# Substitutions in a minibinder against GrpE

The target is GrpE from Flavobacteriaceae, or possibly one domain of it: MKEILNQLYEIEQKSIKNEITLFDRNLKRLFHEIEEQGFFIKNPIGEKFSELRTDIDATLMKDLGPKSKITKVLKPIIYKKEGTEVIIIQRGVAIVE

The starting design is an 86-residue minibinder: SRRRRRRRLLREAIREYRRLRRHVRRGEPSAASGVSLLLVFLRFLRREAGSDFKRILRRLLRVVREEEGEELVREIRRALREFIAQ

Co-folded model of the target and the binder:
Amino acid sequence: MKEILNQLYEIEQKSIKNEITLFDRNLKRLFHEIEEQGFFIKNPIGEKFSELRTDIDATLMKDLGPKSKITKVLKPIIYKKEGTEVIIIQRGVAIVE
Amino acid sequence: SRRRRRRRLLREAIREYRRLRRHVRRGEPSAASGVSLLLVFLRFLRREAGSDFKRILRRLLRVVREEEGEELVREIRRALREFIAQ
């Protein structure tokens, strides 16, 4: 399941990067259906990073400081609703500067 | 009944908030991760609760205010507004 979600995320990101709008409705429907099944995919780009975060597996390009932020996301954060709880089933994989 | 469903959803929301708060406080690795988990939970709650969501959220935030104070309530409201706008 995670690999399917990762491929969907990559398709969305490539579409955005290349300004491809042809599949926008299909992508919106796919993400909607994924959420109906209890999954949520988050792109944390631009967020602050600190070693206290448990949702990101980071490669540090510089020494950490108060302005350190996520500058590139290789894998998104994937959440799953399990019963009444929400858990992280995939930590994001990111580059921090 | 609709009233029983609303009460069940509220109890579940309070339970999840308390689980995440306790985890965040204990863990101290991540208040940000705990808030993110809560926001994702609230997104799912909104889908399930439909028109009852705002009433359930208001009551949940009353519990949060009583237990943690107004500052956390404002943080949750601000973050939730931004999160839904995405």

All structures and binding outcomes described here come from computation rather than measurement.

The target's strands present a largely hydrophobic surface of Phe40, Tyr79, Val86 and Ile88, bordered by Lys42, Lys81 and Glu85. Nearby are the helical Glu35 and Glu36 and a loop running from Leu52 to Asp55. The binder lays helix 2 across this site, while helix 1 meets target residues 84 to 86 and the connecting loop meets target residues 52 to 54. Each mutant is built on and compared with the current lead, initially the starting design.

## S30D, A32T and R43Y

Together, S30D, A32T and R43Y are predicted to be beneficial. In the binder's loop, Ser30 made a backbone hydrogen bond to target Leu52, whereas Asp30 hydrogen-bonds to the side chain and backbone of target Thr54. On helix 2, Thr32 packs against target Arg53, where alanine had no stable contact. Tyr43 trades arginine's salt bridge with target Glu35 for a hydrogen bond and packing, and still lies against target Phe40.

Binder Glu48 loses its salt bridge to target Lys81, but the new contacts may outweigh this. No single substitution can be credited, and all three enter the current lead.

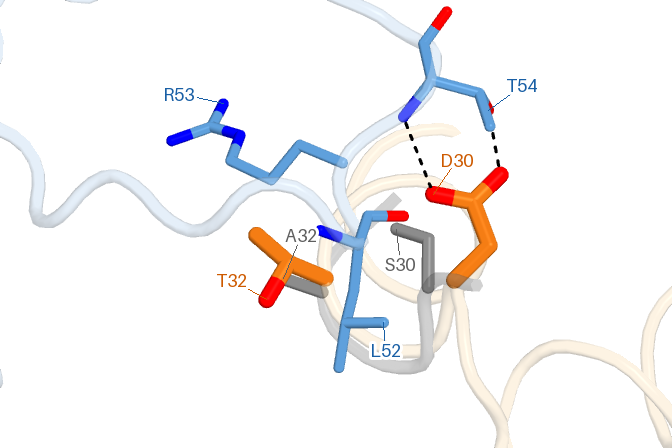
S30D and A32T beside target Leu52, Arg53 and Thr54, with old side chains in gray, new ones in orange and target residues in blue. Here and below, any dashes link polar atoms that lie close in one sampled model; the text follows the consensus of the predictions, so the two can differ.

## E12L, L37A and Y43I

With E12L, L37A and Y43I, predicted affinity decreases sharply, and the model cannot place the binder reliably. In the lead, Glu12 rests on target Thr84, Leu37 packs against target Tyr79, Val86, Ile87 and Ile88, and Tyr43 engages target Glu35 and Phe40. Alanine probably leaves the hydrophobic surface underfilled, and isoleucine cannot supply tyrosine's hydrogen bond. The lead stands.

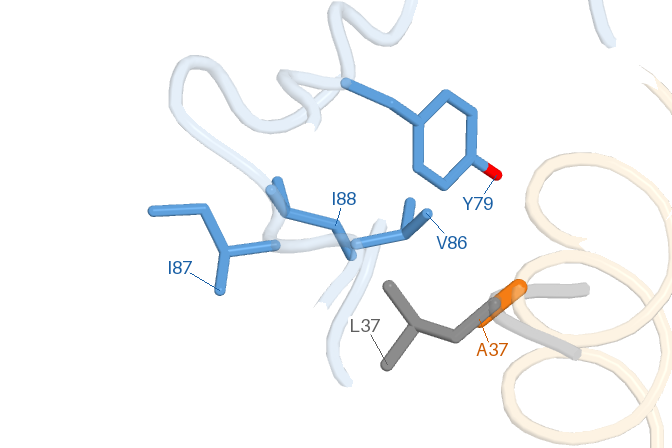
L37A with target Tyr79, Val86, Ile87 and Ile88.

## S33L, S36M and F41Y

The mutant carrying S33L, S36M and F41Y is much less likely to bind, by the model, and has no dependable pose. On helix 2 of the lead, Ser33 hydrogen-bonds to target Thr54 and Asp55, Ser36 hydrogen-bonds to target Lys42, and Phe41 packs on target Val86. Larger, nonpolar replacements for the serines plausibly forfeit those bonds and crowd the interface. The mutant is discarded.

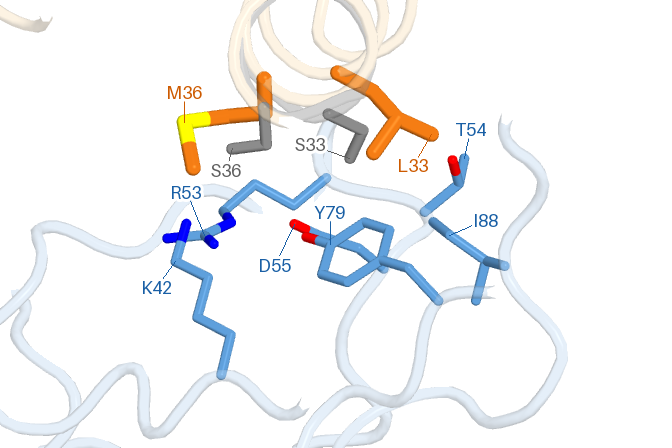
S33L and S36M, overlaid on the earlier design's pose, near target Lys42, Thr54 and Asp55.

## Y43T and F44M

Y43T with F44M is predicted to be strongly deleterious. Thr43 loses target Glu35 and only grazes target Phe40. Met44 keeps phenylalanine's contacts with target Gly38, Phe39 and Lys81, but not with Glu35 or Phe40. Binder Glu48 regains its salt bridge, yet this apparently cannot replace the broad packing of the aromatic rings. Neither substitution is kept.

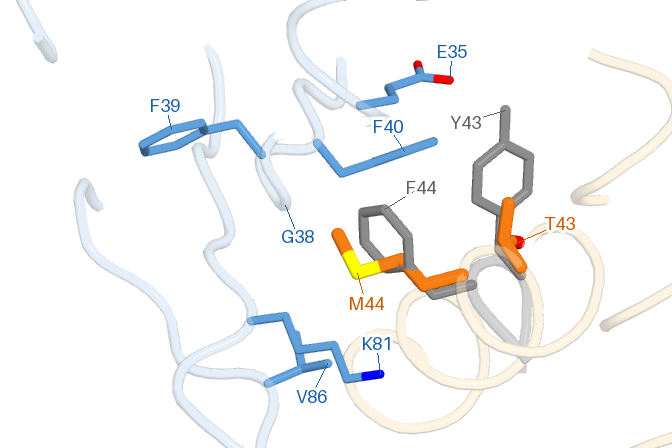
F44M and Y43T with target Glu35, Gly38, Phe39, Phe40 and Lys81.

## R19I, D30H and F83L

Combining R19I, D30H and F83L greatly reduces predicted binding. On helix 1, Arg19 formed a salt bridge with target Glu85 and a hydrogen bond to the backbone of target Val86. Ile19 makes no lasting contact, and binder Glu16 lets go of the same residues. His30 loses target Thr54, while Leu83 on helix 4 still packs on target Phe40. The lost polar contacts are the likelier cause, and the lead is retained.

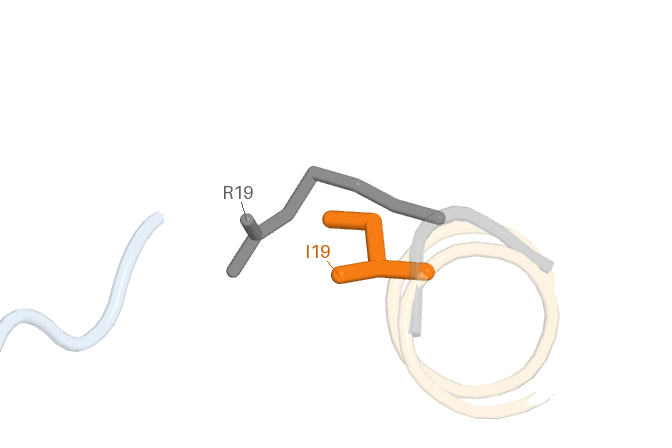
R19I, with the old binder overlaid on the new pose and no target residue near enough to draw.

## V40I, F41Y and Y43L

The V40I, F41Y and Y43L mutant is predicted to bind more weakly. Like valine, Ile40 packs on target Phe40, Tyr79 and Val86, and Tyr41 keeps the contact with target Val86. Leu43 holds on to target Phe40 but loses target Glu35. That is the clearest loss, although the added bulk at binder positions 40 and 41 could also matter. These substitutions are dropped.

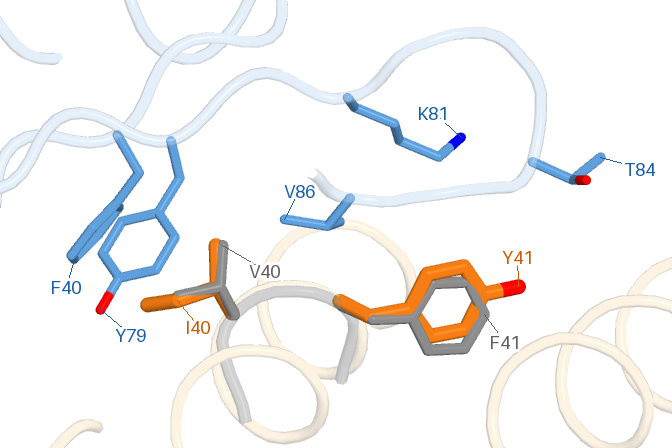
V40I and F41Y near target Phe40, Tyr79 and Val86.

## S36T and Y43F

Predicted affinity decreases with S36T and Y43F. Thr36 preserves the hydrogen bond to target Lys42 and adds packing on it and on target Tyr79. Phe43 packs much as tyrosine did but, lacking the hydroxyl, cannot hydrogen-bond to target Glu35. This suggests that the hydroxyl is useful, though binder Thr32 also loses target Arg53. The lead stays in place.

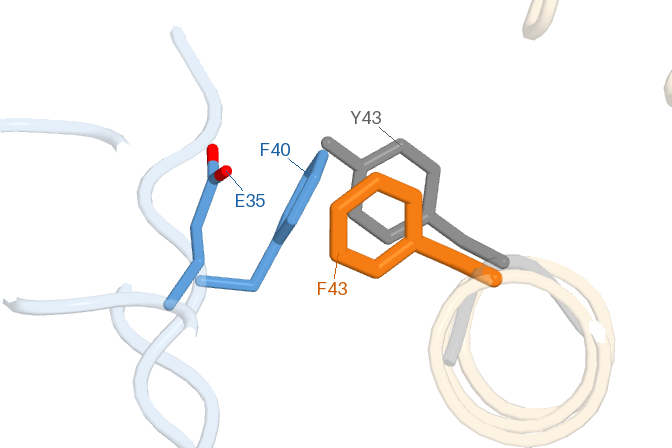
Y43F beside target Glu35 and Phe40.

## D30Y and S36E

D30Y and S36E give a large drop in predicted affinity. Glu36 gains a salt bridge to target Lys42 and packs on target Tyr79. However, Tyr30 finds no stable partner, and binder Ser33 loses target Thr54 and Asp55. The new charge pair seems insufficient to offset detachment from the target loop, and the pair is not adopted.

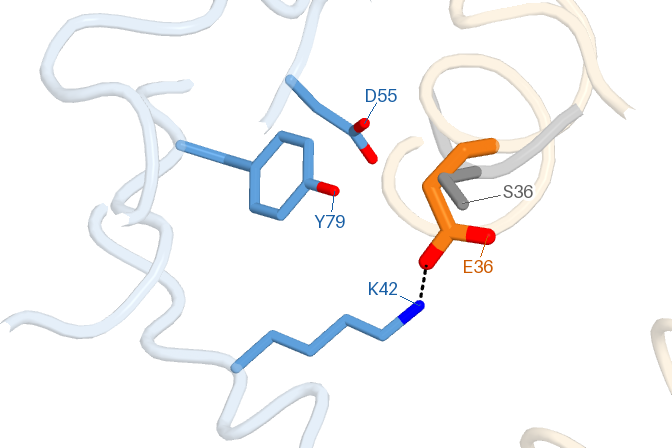
S36E among target Lys42, Asp55 and Tyr79.

## P29I and F83L

P29I with F83L is predicted to be roughly neutral. Pro29, in the binder's loop, packed on target Leu52, whereas Ile29 only brushes target Thr54. Neighboring Asp30 gains packing on target Leu52 and Arg53 and a hydrogen bond from its own backbone to Thr54. Meanwhile, binder Ser33 loses its bond to the Thr54 backbone, and Leu83 slips off target Phe40. Gains and losses may cancel, and the lead is unchanged.

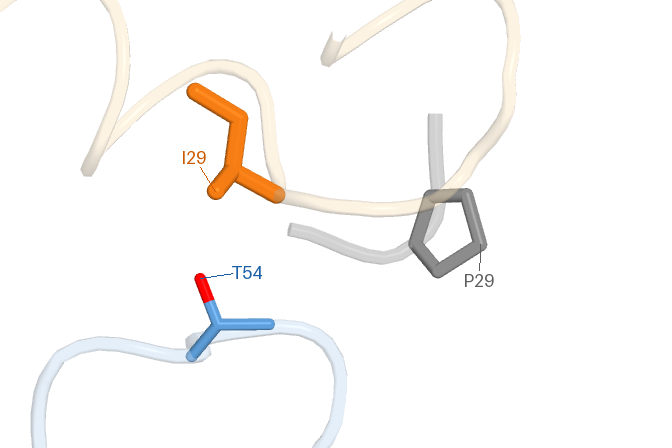
P29I near target Thr54, with the old binder overlaid on the new pose.

## E12L and L37A

E12L and L37A together are predicted to bind far more weakly. Leu12 still packs on target Thr84, but Ala37 scarcely reaches target Tyr79 and Val86 and loses Ile87 and Ile88. The large penalty thus arises even with binder Tyr43 intact, most plausibly because a methyl group cannot cover this hydrophobic patch. The mutant is set aside.

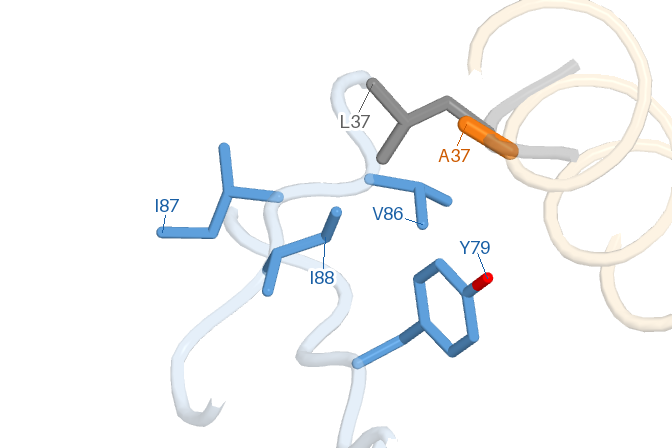
L37A facing target Tyr79, Val86, Ile87 and Ile88.

## Y17F and P29I

With Y17F and P29I, predicted binding is improved. Neither tyrosine nor phenylalanine at position 17 of helix 1 makes steady contact with the target. Ile29 again lightly touches target Thr54, and the contacts of binder Asp30 and Ser33 shift as they did with P29I and F83L. This time binder Phe83 is retained, which may matter, as may an effect of Phe17 within the binder. The contacts do not settle the question. Both substitutions join the current lead.

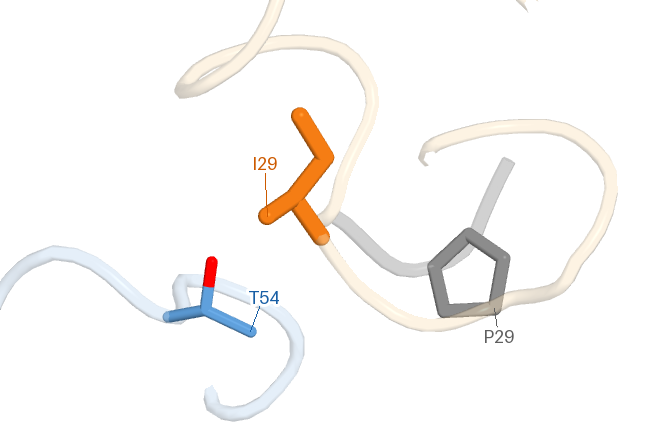
P29I and target Thr54, with the old binder laid over the new pose.

## S33D, V40R and R47M

The combination of S33D, V40R and R47M is predicted to be highly deleterious, and no reliable complex emerges. Each has a plausible cost. Asp33 would put negative charge where serine bonded to target Asp55. Arg40 would push a long, charged side chain into valine's place against target Phe40, Tyr79 and Val86. Met47 cannot reproduce arginine's salt bridges to target Glu35 and Glu36. None is carried forward.

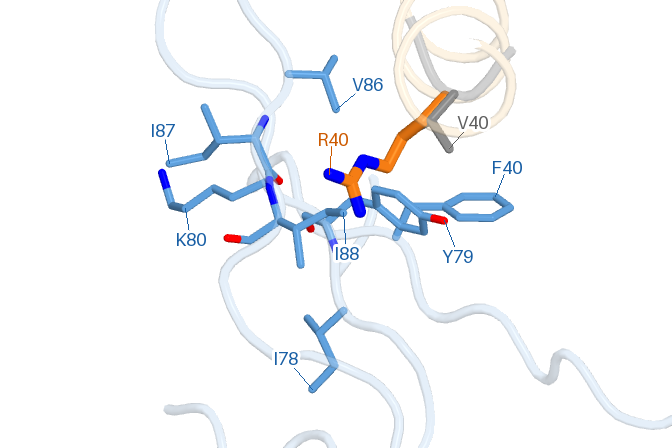
V40R, overlaid on the earlier design's pose, against target Phe40, Tyr79 and Val86.

## R7E and F41A

R7E and F41A make the design much less likely to bind, by the model. Position 7 on helix 1 has no stable target contact with either charge, while Ala41 retains little of phenylalanine's packing on target Val86. Losing the ring is the more direct explanation, although an indirect effect of the charge reversal cannot be excluded. The lead is kept.

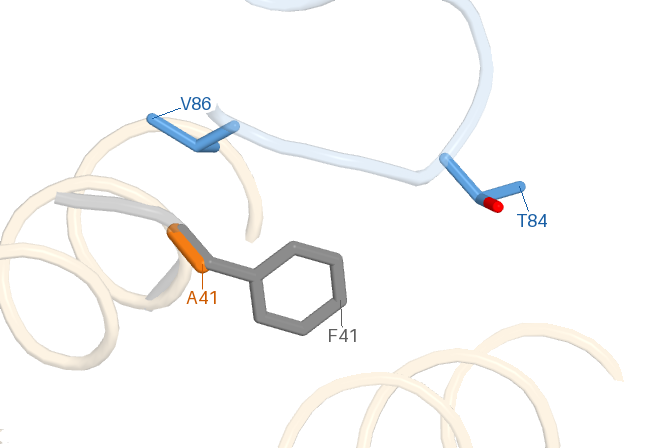
F41A near target Thr84 and Val86.

## E28Q and D30A

Predicted binding is greatly reduced by E28Q and D30A. In the binder's loop, Gln28 skims target Thr54 just as glutamate did. Ala30 keeps only the packing on target Leu52, losing Arg53 and the hydrogen bonds to Thr54, and binder Ser33 also loses contacts with the target loop. Aspartate's bonding therefore appears to be worth its proximity to the like-charged target Asp55, and the lead stands.

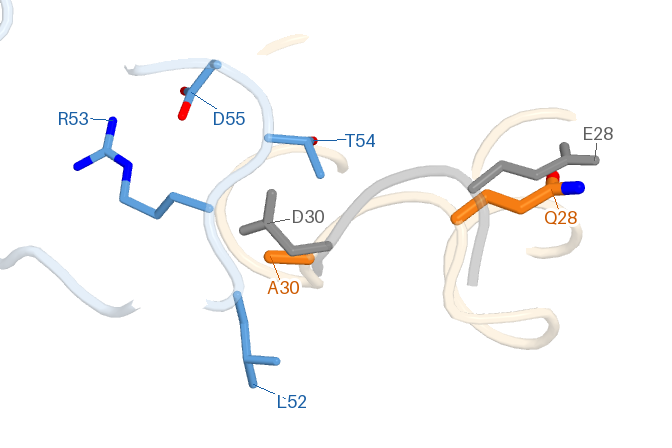
D30A and E28Q beside target Leu52, Arg53, Thr54 and Asp55.

## K54P and A79G

K54P and A79G leave predicted binding essentially unchanged. These binder positions, on helices 3 and 4, have no steady target contact before or after. Proline and glycine often destabilize helices, so a neutral prediction does not establish that they are harmless to folding. Neither is adopted.

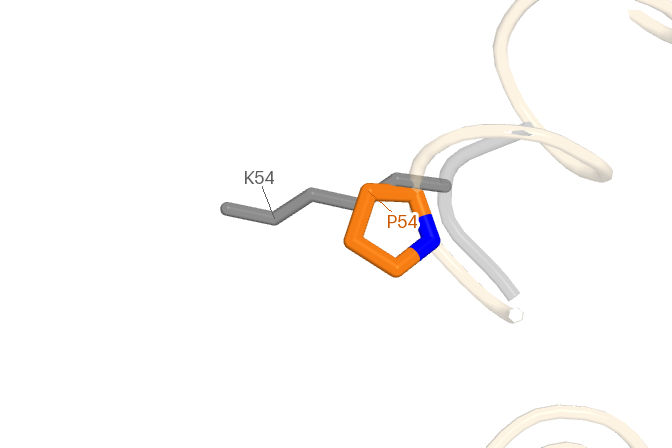
K54P, with no target residue close enough to be drawn.

## E12D, L37I and F83L

Predicted affinity increases with E12D, L37I and F83L. Asp12 still packs on target Thr84, and Leu83 on target Phe40. Ile37 keeps target Tyr79, Val86 and Ile88 but gives up Ile87. Its branched shape may fit the patch better, but no new contact explains the gain, and no substitution is isolated. This mutant becomes the current lead.

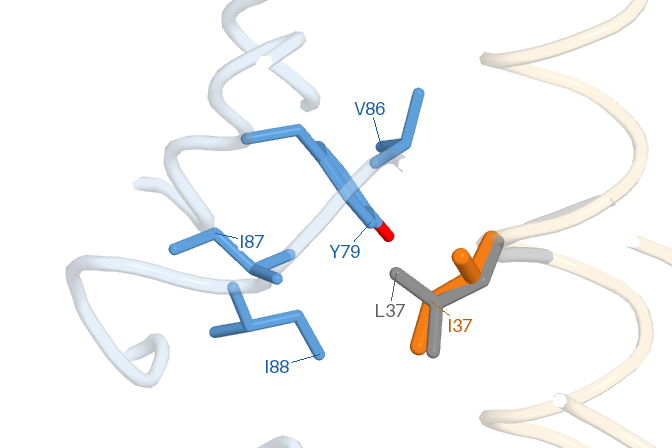
L37I against target Tyr79, Val86, Ile87 and Ile88.

## E16Q, R19V and I29M

The mutant with E16Q, R19V and I29M is predicted to bind more weakly. Gln16 preserves glutamate's packing on target Glu85 and its hydrogen bond to the target Val86 backbone. Met29, like isoleucine, hardly contacts target Thr54, and binder Asp30 loses the bond from its own backbone to that residue. Val19 gives up arginine's salt bridge and hydrogen bond, probably the main cost because it is short and nonpolar. The lead is retained.

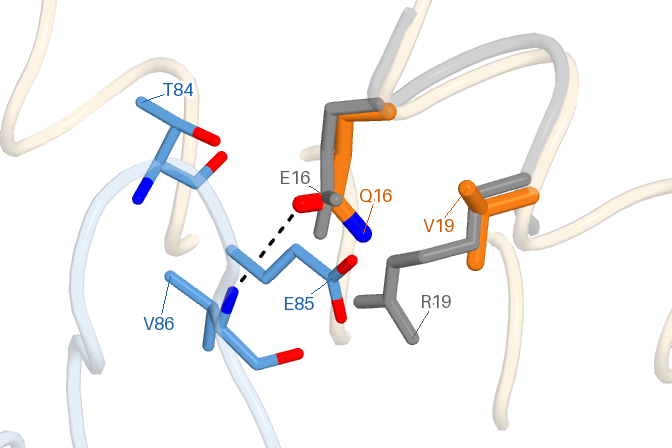
E16Q and R19V near target Thr84, Glu85 and Val86.

## The final design

The best design overall carries E12D, Y17F, P29I, S30D, A32T, L37I, R43Y and F83L: SRRRRRRRLLRDAIREFRRLRRHVRRGEIDATSGVSILLVFLYFLRREAGSDFKRILRRLLRVVREEEGEELVREIRRALRELIAQ

It is predicted to bind far more tightly than the starting design, and its interface is modelled with confidence.

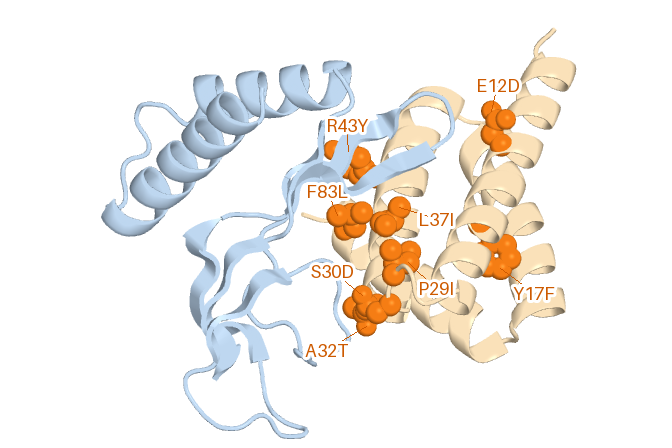
The final complex, with the target in pale blue, the binder in pale orange and side chains that differ from the start as orange spheres.

## What this target wants from a binder

Because substitutions were made in groups, individual preferences are inferences. The predictions favor a hydrophobic face on helix 2 covering target Phe40, Tyr79, Val86 and Ile88: isoleucine or leucine at binder position 37, valine at 40, and phenylalanine at 41 and 44. Binder Tyr43 suits the border, packing on target Phe40 while hydrogen-bonding to target Glu35.

Around this core, they favor matched polar partners. Binder Asp30 and Ser33 hold the target loop at Thr54 and Asp55, and binder Ser36 bonds to target Lys42. Binder Arg19 pairs with target Glu85, and binder Arg47 with target Glu35 and Glu36.

The predictions argue against shrinking the core side chains, putting charge at binder position 40, replacing the small polar residues at 30, 33 and 36 with bulky ones, or exchanging the interface arginines for nonpolar residues.